# Mutational analysis of a minibinder against a Bacteroidales DUF4251 protein

The target was a DUF4251 domain-containing protein from Bacteroidales.

Target sequence: MLIFCINIVASSQVIEEPIPKFAEKLLTLNKASSENNITNHGFRVLTSDELISLGYDEESLGNLIVGIGDSRITCKIQTNLTGRYVEKVIVGGVRYLNARYMADEYLTAGYTMDKEKSRGNEMIFVKQTDKYNYFAFIEFIVNPNMCMANATFKRVARK

Starting binder sequence: NNENTVVVEIEGDVMKVTMRGVTFTFDKKKGEASLNISNKDLSKEEIKEIIKKMIEGIEIVLEILIMTQKDPKKLAELLELGEMAIKELKKLL

Predicted starting complex, target first:
Amino acid sequence: MLIFCINIVASSQVIEEPIPKFAEKLLTLNKASSENNITNHGFRVLTSDELISLGYDEESLGNLIVGIGDSRITCKIQTNLTGRYVEKVIVGGVRYLNARYMADEYLTAGYTMDKEKSRGNEMIFVKQTDKYNYFAFIEFIVNPNMCMANATFKRVARK
Amino acid sequence: NNENTVVVEIEGDVMKVTMRGVTFTFDKKKGEASLNISNKDLSKEEIKEIIKKMIEGIEIVLEILIMTQKDPKKLAELLELGEMAIKELKKLL
């Protein structure tokens, strides 16, 4: 059984900073700290029973946090096997207009678009710092009745 | 905040949507839809606004399911259920 309580007149955004800043902060945290961070933003963290109802395997629940914000925004956090660090952040439910704005925010945050790999409904962005290569992916949902995007962030240590 | 909250419940092939004492139920397997109004203080115009907000609430839930449901076959079933429920709600407008 799935239960959703939707506030039609949302009074605040769960992510008030630019989305890249939100996601990059989470990539620096361990599992417990990342859960606290999104709870402080106002996300409701899904229970193990809710995740099983959504089709997640019991083995994967130790590496996964899924938060539902007000209105439409979701956040999925995936950690390494031990939960010591966040490997991937997925911000879902970004409206089409907001997704185009978010692409501009990626450029302002120092990302550049990989024009060779950006095809169709997917934009791929990269940012290199002294310590990390950051990867950001915007996938547009092309369902005719929905103008939404799924924004994925990850980073890899440089050698 | 109960006044602005749309509660969407999904169990199997049944969707139940509740707002301000109005309950809409759609059973996909039986092809049956019903509307129960327990709040007697609601005007005809208020009931229509509630139905519009129920539709919006279902659309938001479908957006959440697209982002969170891992099984594509299950997702397709949930999307169909929600779309059919929206069609039935629109008939009441």

All structures and effects on binding were computational predictions, and none was measured.

## 1. Lys53Tyr

The Lys53Tyr variant was expected to bind about as well as the starting design, which remained the template for further mutation. In the binder's first helix, lysine and tyrosine both rested against target Ile8, so the aromatic ring found no new partner.

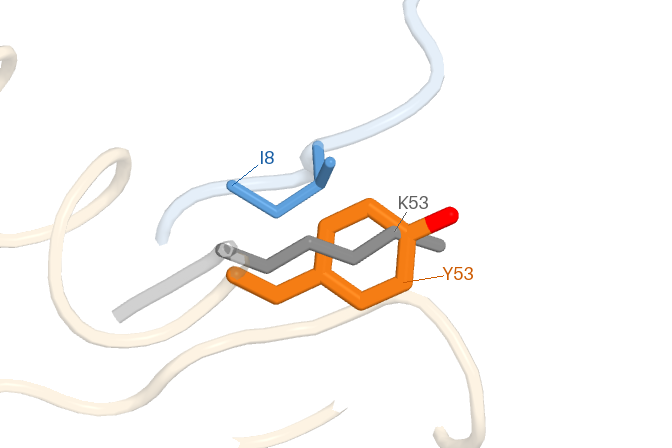
Lys53Tyr beside target Ile8, with the old side chain in gray, the new one in orange and the target in blue. Here and below, any dashes link polar atoms that lie close in one sampled model; only those that persist from model to model count as bonds in the text.

## 2. Ile64Ser

Ile64Ser was expected to give a weaker binder and was discarded. Ile64, on the first helix, had packed against target Phe4 and Thr74, whereas the serine variant could not be placed reliably on the target. A small polar side chain probably left this largely nonpolar patch poorly covered.

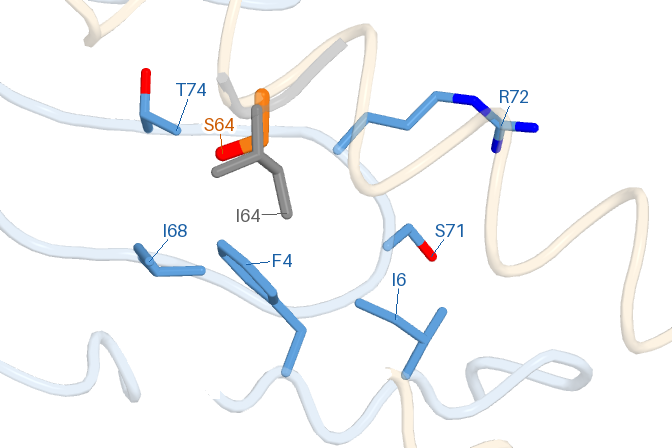
Ile64Ser, overlaid on the template's pose, among target Phe4, Ile6, Ile68, Arg72 and Thr74.

## 3. Ile60Glu and Gln69Phe

A weaker binder was also expected from Ile60Glu with Gln69Phe, and neither was kept. In the template, helix residue Ile60 lay against target Ile6 and Arg72, and loop residue Gln69 against target Leu54. The variant's binding mode was uncertain. A charge beside target Ile6 may have cost more than any attraction to Arg72 repaid, although the two mutations were not separated.

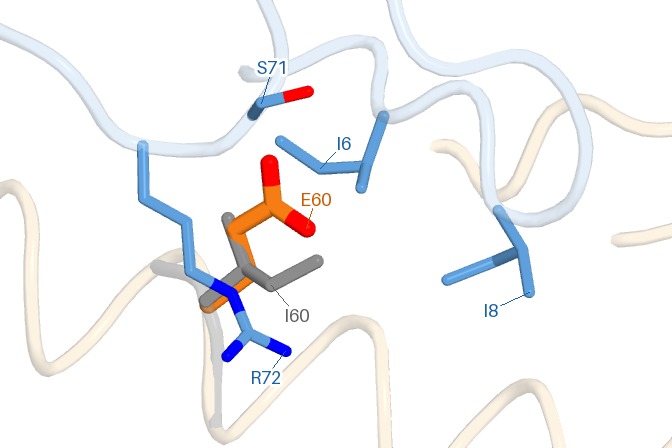
Ile60Glu near target Ile6, Ile8, Ser71 and Arg72.

## 4. Thr5Asp and Val6Ile

Thr5Asp with Val6Ile left expected binding essentially unchanged, and the template stood. Both lay in the binder's first strand, which paired with a target strand. Asp5 kept the contact with target Cys5 and added a hydrogen bond to target Asn7. Position 6 still bonded to target Ile6 through the backbone and touched target Ile8. Losses elsewhere, including the backbone bond from binder Asn4 to target Ile8, may have offset the gain.

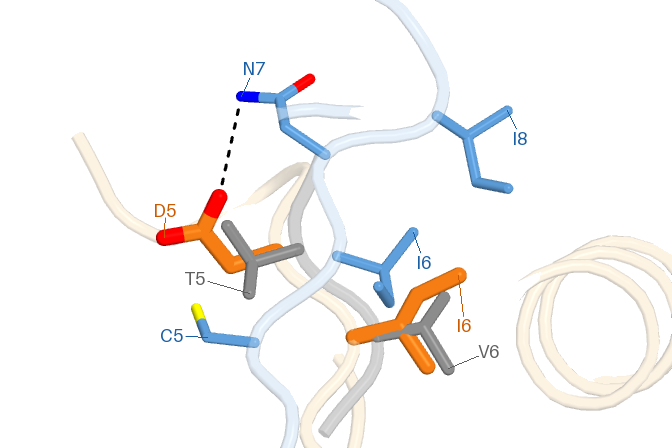
Thr5Asp and Val6Ile alongside target Cys5, Ile6, Asn7 and Ile8.

## 5. Leu65His and Ile66Leu

The variant carrying Leu65His and Ile66Leu was expected to be a comparable binder and was not adopted. Late in the first helix, His65 preserved leucine's contact with target Phe4 and also reached Leu54. Leu66 met target Ile141 and Asn150, where isoleucine had only grazed Met148. Binder Ile64, however, gained target Leu54 while losing Phe4, suggesting that packing had mainly been redistributed.

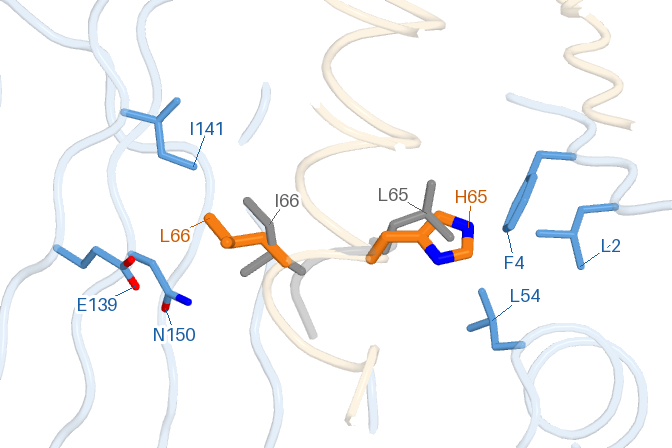
Leu65His and Ile66Leu, with the template overlaid on the variant's pose, near target Phe4, Leu54, Ile141 and Asn150.

## 6. Gly57Leu and Ile60Asp

Together, Gly57Leu and Ile60Asp were expected to make a weaker binder, so both were dropped. Gly57, in the first helix, had made only marginal contact with target Ile6 and Ile8, while Ile60 had covered target Ile6 and Arg72. No dependable model of the complex emerged. As in variant 3, an acid at position 60 was a plausible cause, but crowding by Leu57 could not be excluded.

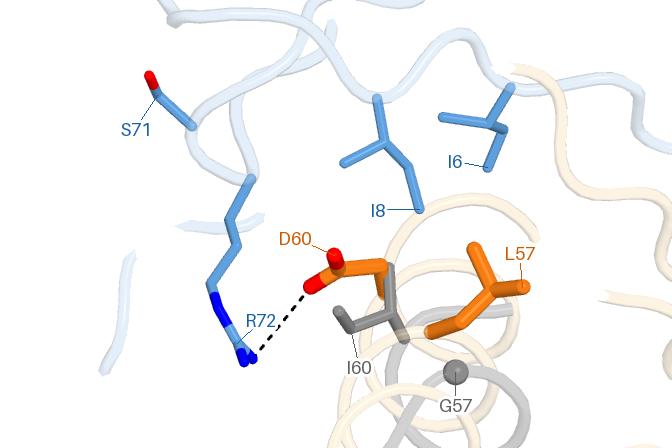
Gly57Leu and Ile60Asp with target Ile6, Ile8, Ser71 and Arg72.

## 7. Glu11Lys

Glu11Lys made no appreciable difference to expected binding and was not retained. In the first strand, glutamate had leaned on target Met1, which lysine only brushed. Neither that contact nor the sign of the charge appeared to matter much.

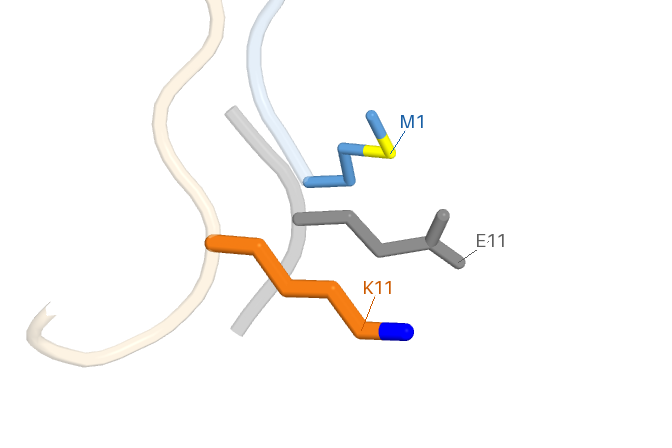
Glu11Lys next to target Met1.

## 8. Glu63Trp and Ile64Val

With Glu63Trp and Ile64Val, the binder was expected to be about as strong as the template, which was kept. Glu63 had formed a salt bridge with target Arg72 and touched Met146 and Met148, while Ile64 had contacted target Phe4 and Thr74. The variant's placement was uncertain, so contacts could not explain the result, and it offered little assurance that either mutation was harmless.

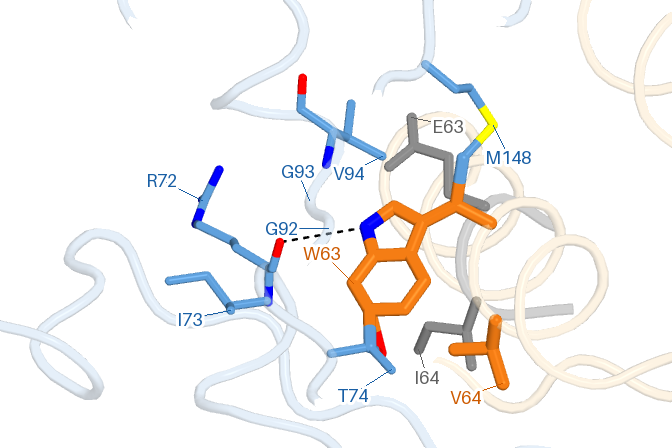
Glu63Trp and Ile64Val near target Arg72, Thr74, Gly92, Gly93 and Met148.

## 9. Thr68Tyr and Gln69Phe

Thr68Tyr with Gln69Phe was expected to yield neither a stronger nor a weaker binder, leaving the template unchanged. At the end of the first helix, Tyr68 retained threonine's backbone hydrogen bond to target Tyr56 and its packing against Thr74. It added a hydrogen bond to Thr74 and contacts with target Val66 and Lys76. Phe69, like glutamine, lay against target Leu54. Binder Ile64 lost target Thr74, but the contacts did not clearly explain why the additions brought no benefit.

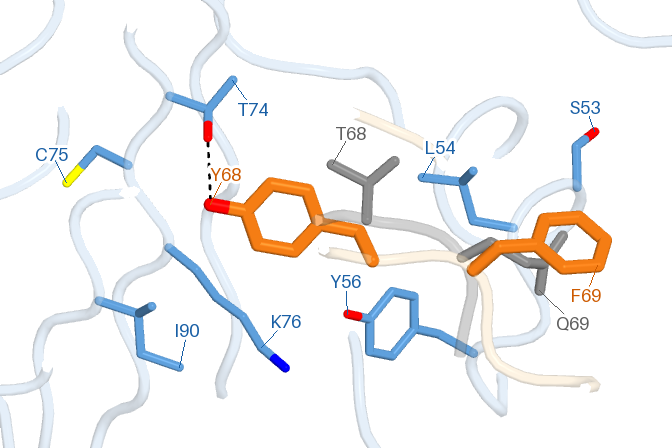
Thr68Tyr and Gln69Phe among target Leu54, Tyr56, Thr74 and Lys76.

## 10. Thr68Ile

The Thr68Ile variant was expected to be a stronger binder and became the template. Isoleucine maintained the backbone bond to target Tyr56 and the contact with Thr74, and additionally engaged target Leu54. It branches like threonine but has an ethyl group in place of the hydroxyl. This compact hydrocarbon probably suited the surface beside Leu54 better than threonine or the longer tyrosine.

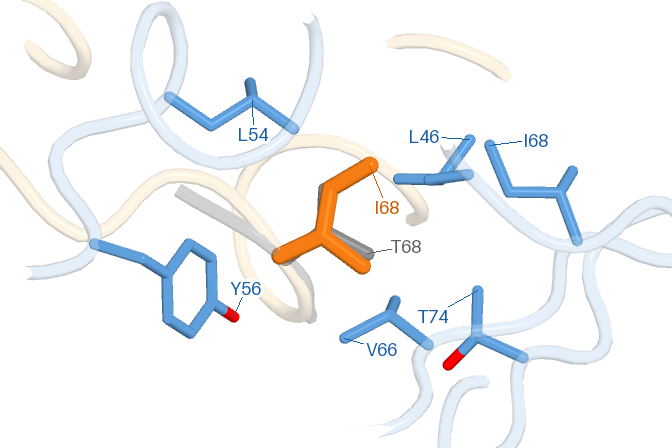
Binder Thr68Ile amid target Leu46, Leu54, Tyr56, Val66, Ile68 and Thr74.

## 11. Leu65Pro and Ile66Val

Leu65Pro combined with Ile66Val was expected to produce a much weaker binder and was rejected. Leu65 had contacted target Phe4, and Ile66 had contacted target Met146 and Met148, but the variant had no well-defined position on the target. Proline lacks the amide hydrogen used in helical bonding, so distortion of the first helix was the likeliest explanation, though Val66 may have contributed.

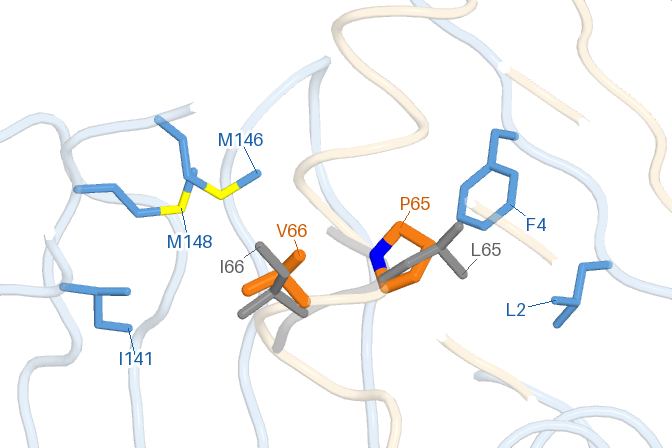
Leu65Pro and Ile66Val with target Leu2, Phe4, Ile141, Met146 and Met148.

## 12. Gln69Ser

A stronger binder was expected from Gln69Ser, which was carried forward. Serine gave up most of glutamine's contact with target Leu54, yet interactions appeared further along the binder. Asp71 formed a backbone hydrogen bond with target Leu54, Lys74 bonded to the backbone of target Ile52, and Leu78 reached target Leu2. Binder Met67 lost target Ile141. A side chain smaller than glutamine or phenylalanine may have let the loop and second helix settle closer to the target.

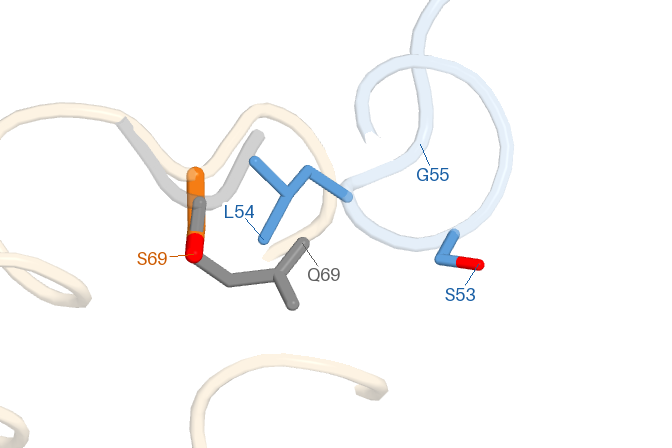
Gln69Ser beside target Ser53, Leu54 and Gly55.

## 13. Gly57Ala and Leu78Tyr

Adding Gly57Ala and Leu78Tyr was expected to make the binder stronger, and both entered the template. Ala57 packed against target Ile6, which glycine had scarcely reached. In the second helix, Tyr78 kept leucine's contact with target Leu2 and added a hydrogen bond to the backbone of target Ser53. Alanine favors helices more than glycine does, and tyrosine combines a packing surface with a hydroxyl, so either or both could have been responsible.

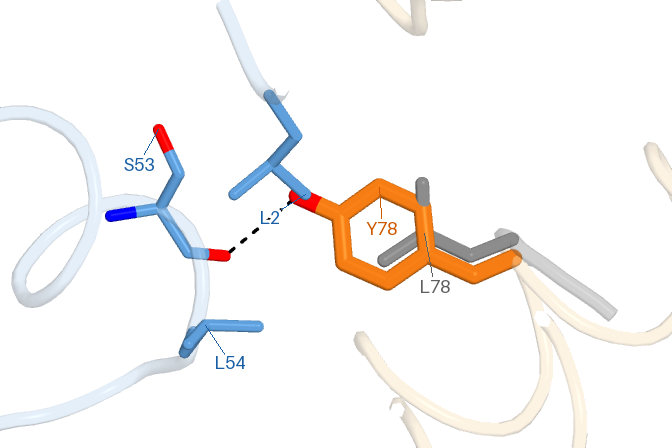
Leu78Tyr near target Leu2, Ser53 and Leu54.

## 14. Lys53Asn and Met67Asn

The variant with Lys53Asn and Met67Asn was expected to be a stronger binder and replaced the template. Position 53 still touched target Ile8. Near the end of the first helix, Met67 had spread over target Gly92, Gly93, Ile141 and Met148, whereas Asn67 made a hydrogen bond to target Asn150. A short amide may have suited this site better than a long, flexible side chain, although no variant isolated its effect.

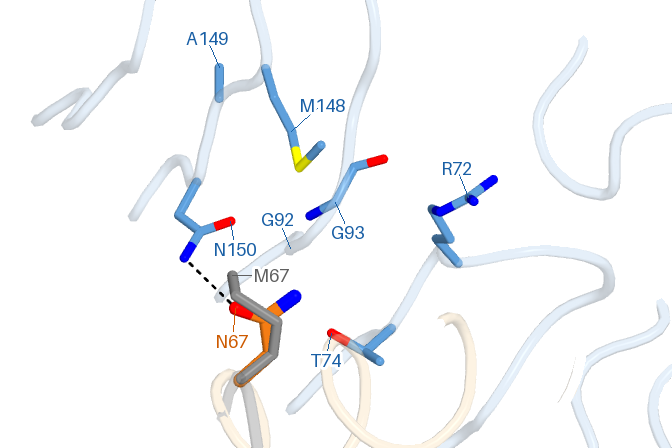
Met67Asn near target Gly92, Gly93, Met148 and Asn150.

## 15. Val6Ile and Ile64Glu

Val6Ile with Ile64Glu was expected to give a weaker binder and was set aside. Position 6 kept its contacts. Glu64 still met target Phe4, Arg72 and Thr74, and even bonded to the Arg72 backbone, but lost isoleucine's contact with target Ile68. Because Val6Ile had been tolerated alongside Thr5Asp, a carboxylate in nonpolar surroundings was the likelier liability. The backbone bond from binder Asn4 to target Ile8 also disappeared, as it had in variant 4.

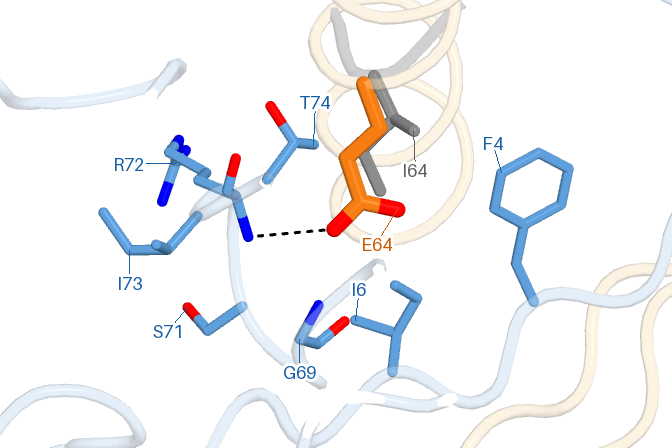
Ile64Glu among target Phe4, Ile6, Arg72 and Thr74.

## 16. Lys52Arg

Expected binding stayed about level after Lys52Arg, and the template was retained. This first-helix position kept its positive charge, and neither side chain made a persistent contact with the target.

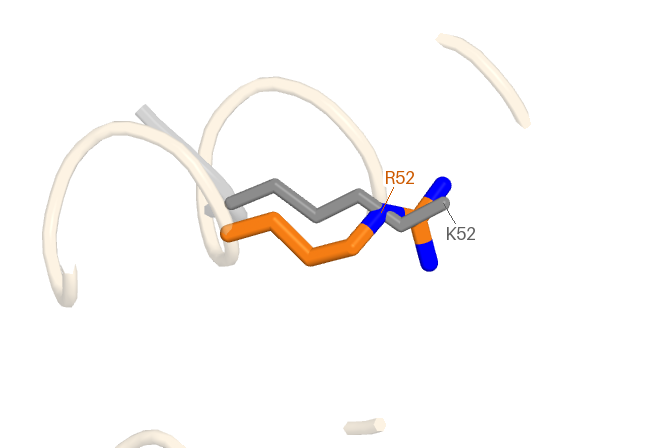
Lys52Arg, with no target residue near enough to be drawn.

## 17. Ile10Leu and Glu83Asp

Ile10Leu with Glu83Asp was expected to yield a binder of similar strength, and neither was adopted. In the first strand, Leu10 preserved the backbone bond to target Leu2 and added packing against it, without evident benefit. Position 83, in the second helix, had no lasting target contact with either acid.

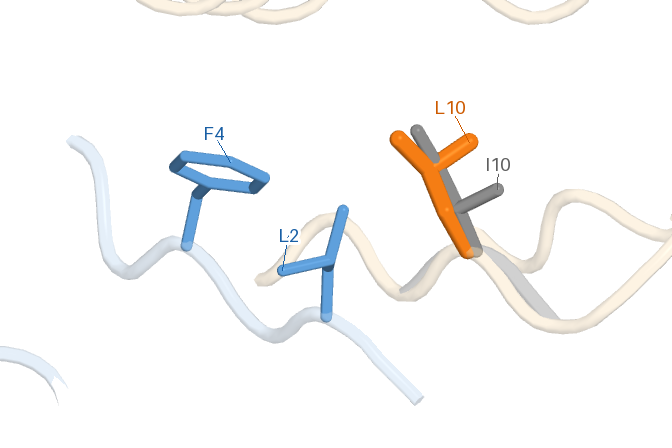
Ile10Leu beside target Leu2 and Phe4.

## Final design and target preferences

Variant 14 was the best design overall, carrying Lys53Asn, Gly57Ala, Met67Asn, Thr68Ile, Gln69Ser and Leu78Tyr. It was expected to be a much stronger binder than the starting design, and its interface was predicted with confidence.

Final binder sequence: NNENTVVVEIEGDVMKVTMRGVTFTFDKKKGEASLNISNKDLSKEEIKEIIKNMIEAIEIVLEILINISKDPKKLAEYLELGEMAIKELKKLL

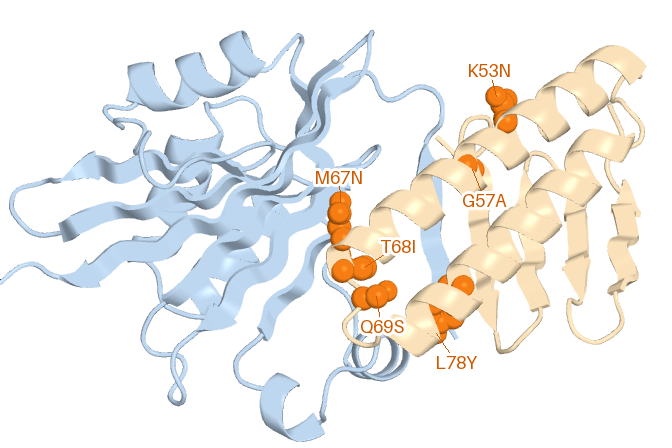
The final complex, with the target in pale blue, the binder in pale orange and the mutated side chains as orange spheres.

The predictions favored a binder that paired a strand with the target's N-terminal strand and covered the adjoining side chains with a helix. Binder Asn4, Val6, Val8 and Ile10 made backbone hydrogen bonds to target Ile8, Ile6, Phe4 and Leu2, respectively. The side-chain changes tried along this strand brought no predicted gain.

On the helix, the favored face was nonpolar. Binder Ala57, Ile60, Val61, Ile64 and Leu65 together covered target Phe4 and Ile6, while a compact isoleucine at 68 reached target Leu54, Val66, Ile68 and Thr74. Polar groups fitted where they had partners: binder Glu63 with target Arg72, Asn67 with target Asn150, and Tyr78 with the backbone of target Ser53. A small serine was preferred at 69, beside the backbone bonds from binder Lys70 and Asp71 to target Leu54.

The predictions argued against serine at binder position 64 and, on evidence from paired mutations, against acids at 60 or 64 and especially proline at 65. Overall, they favored an unbroken helix with branched hydrocarbon side chains at 60, 64 and 68, bordered by well-placed hydrogen bonds.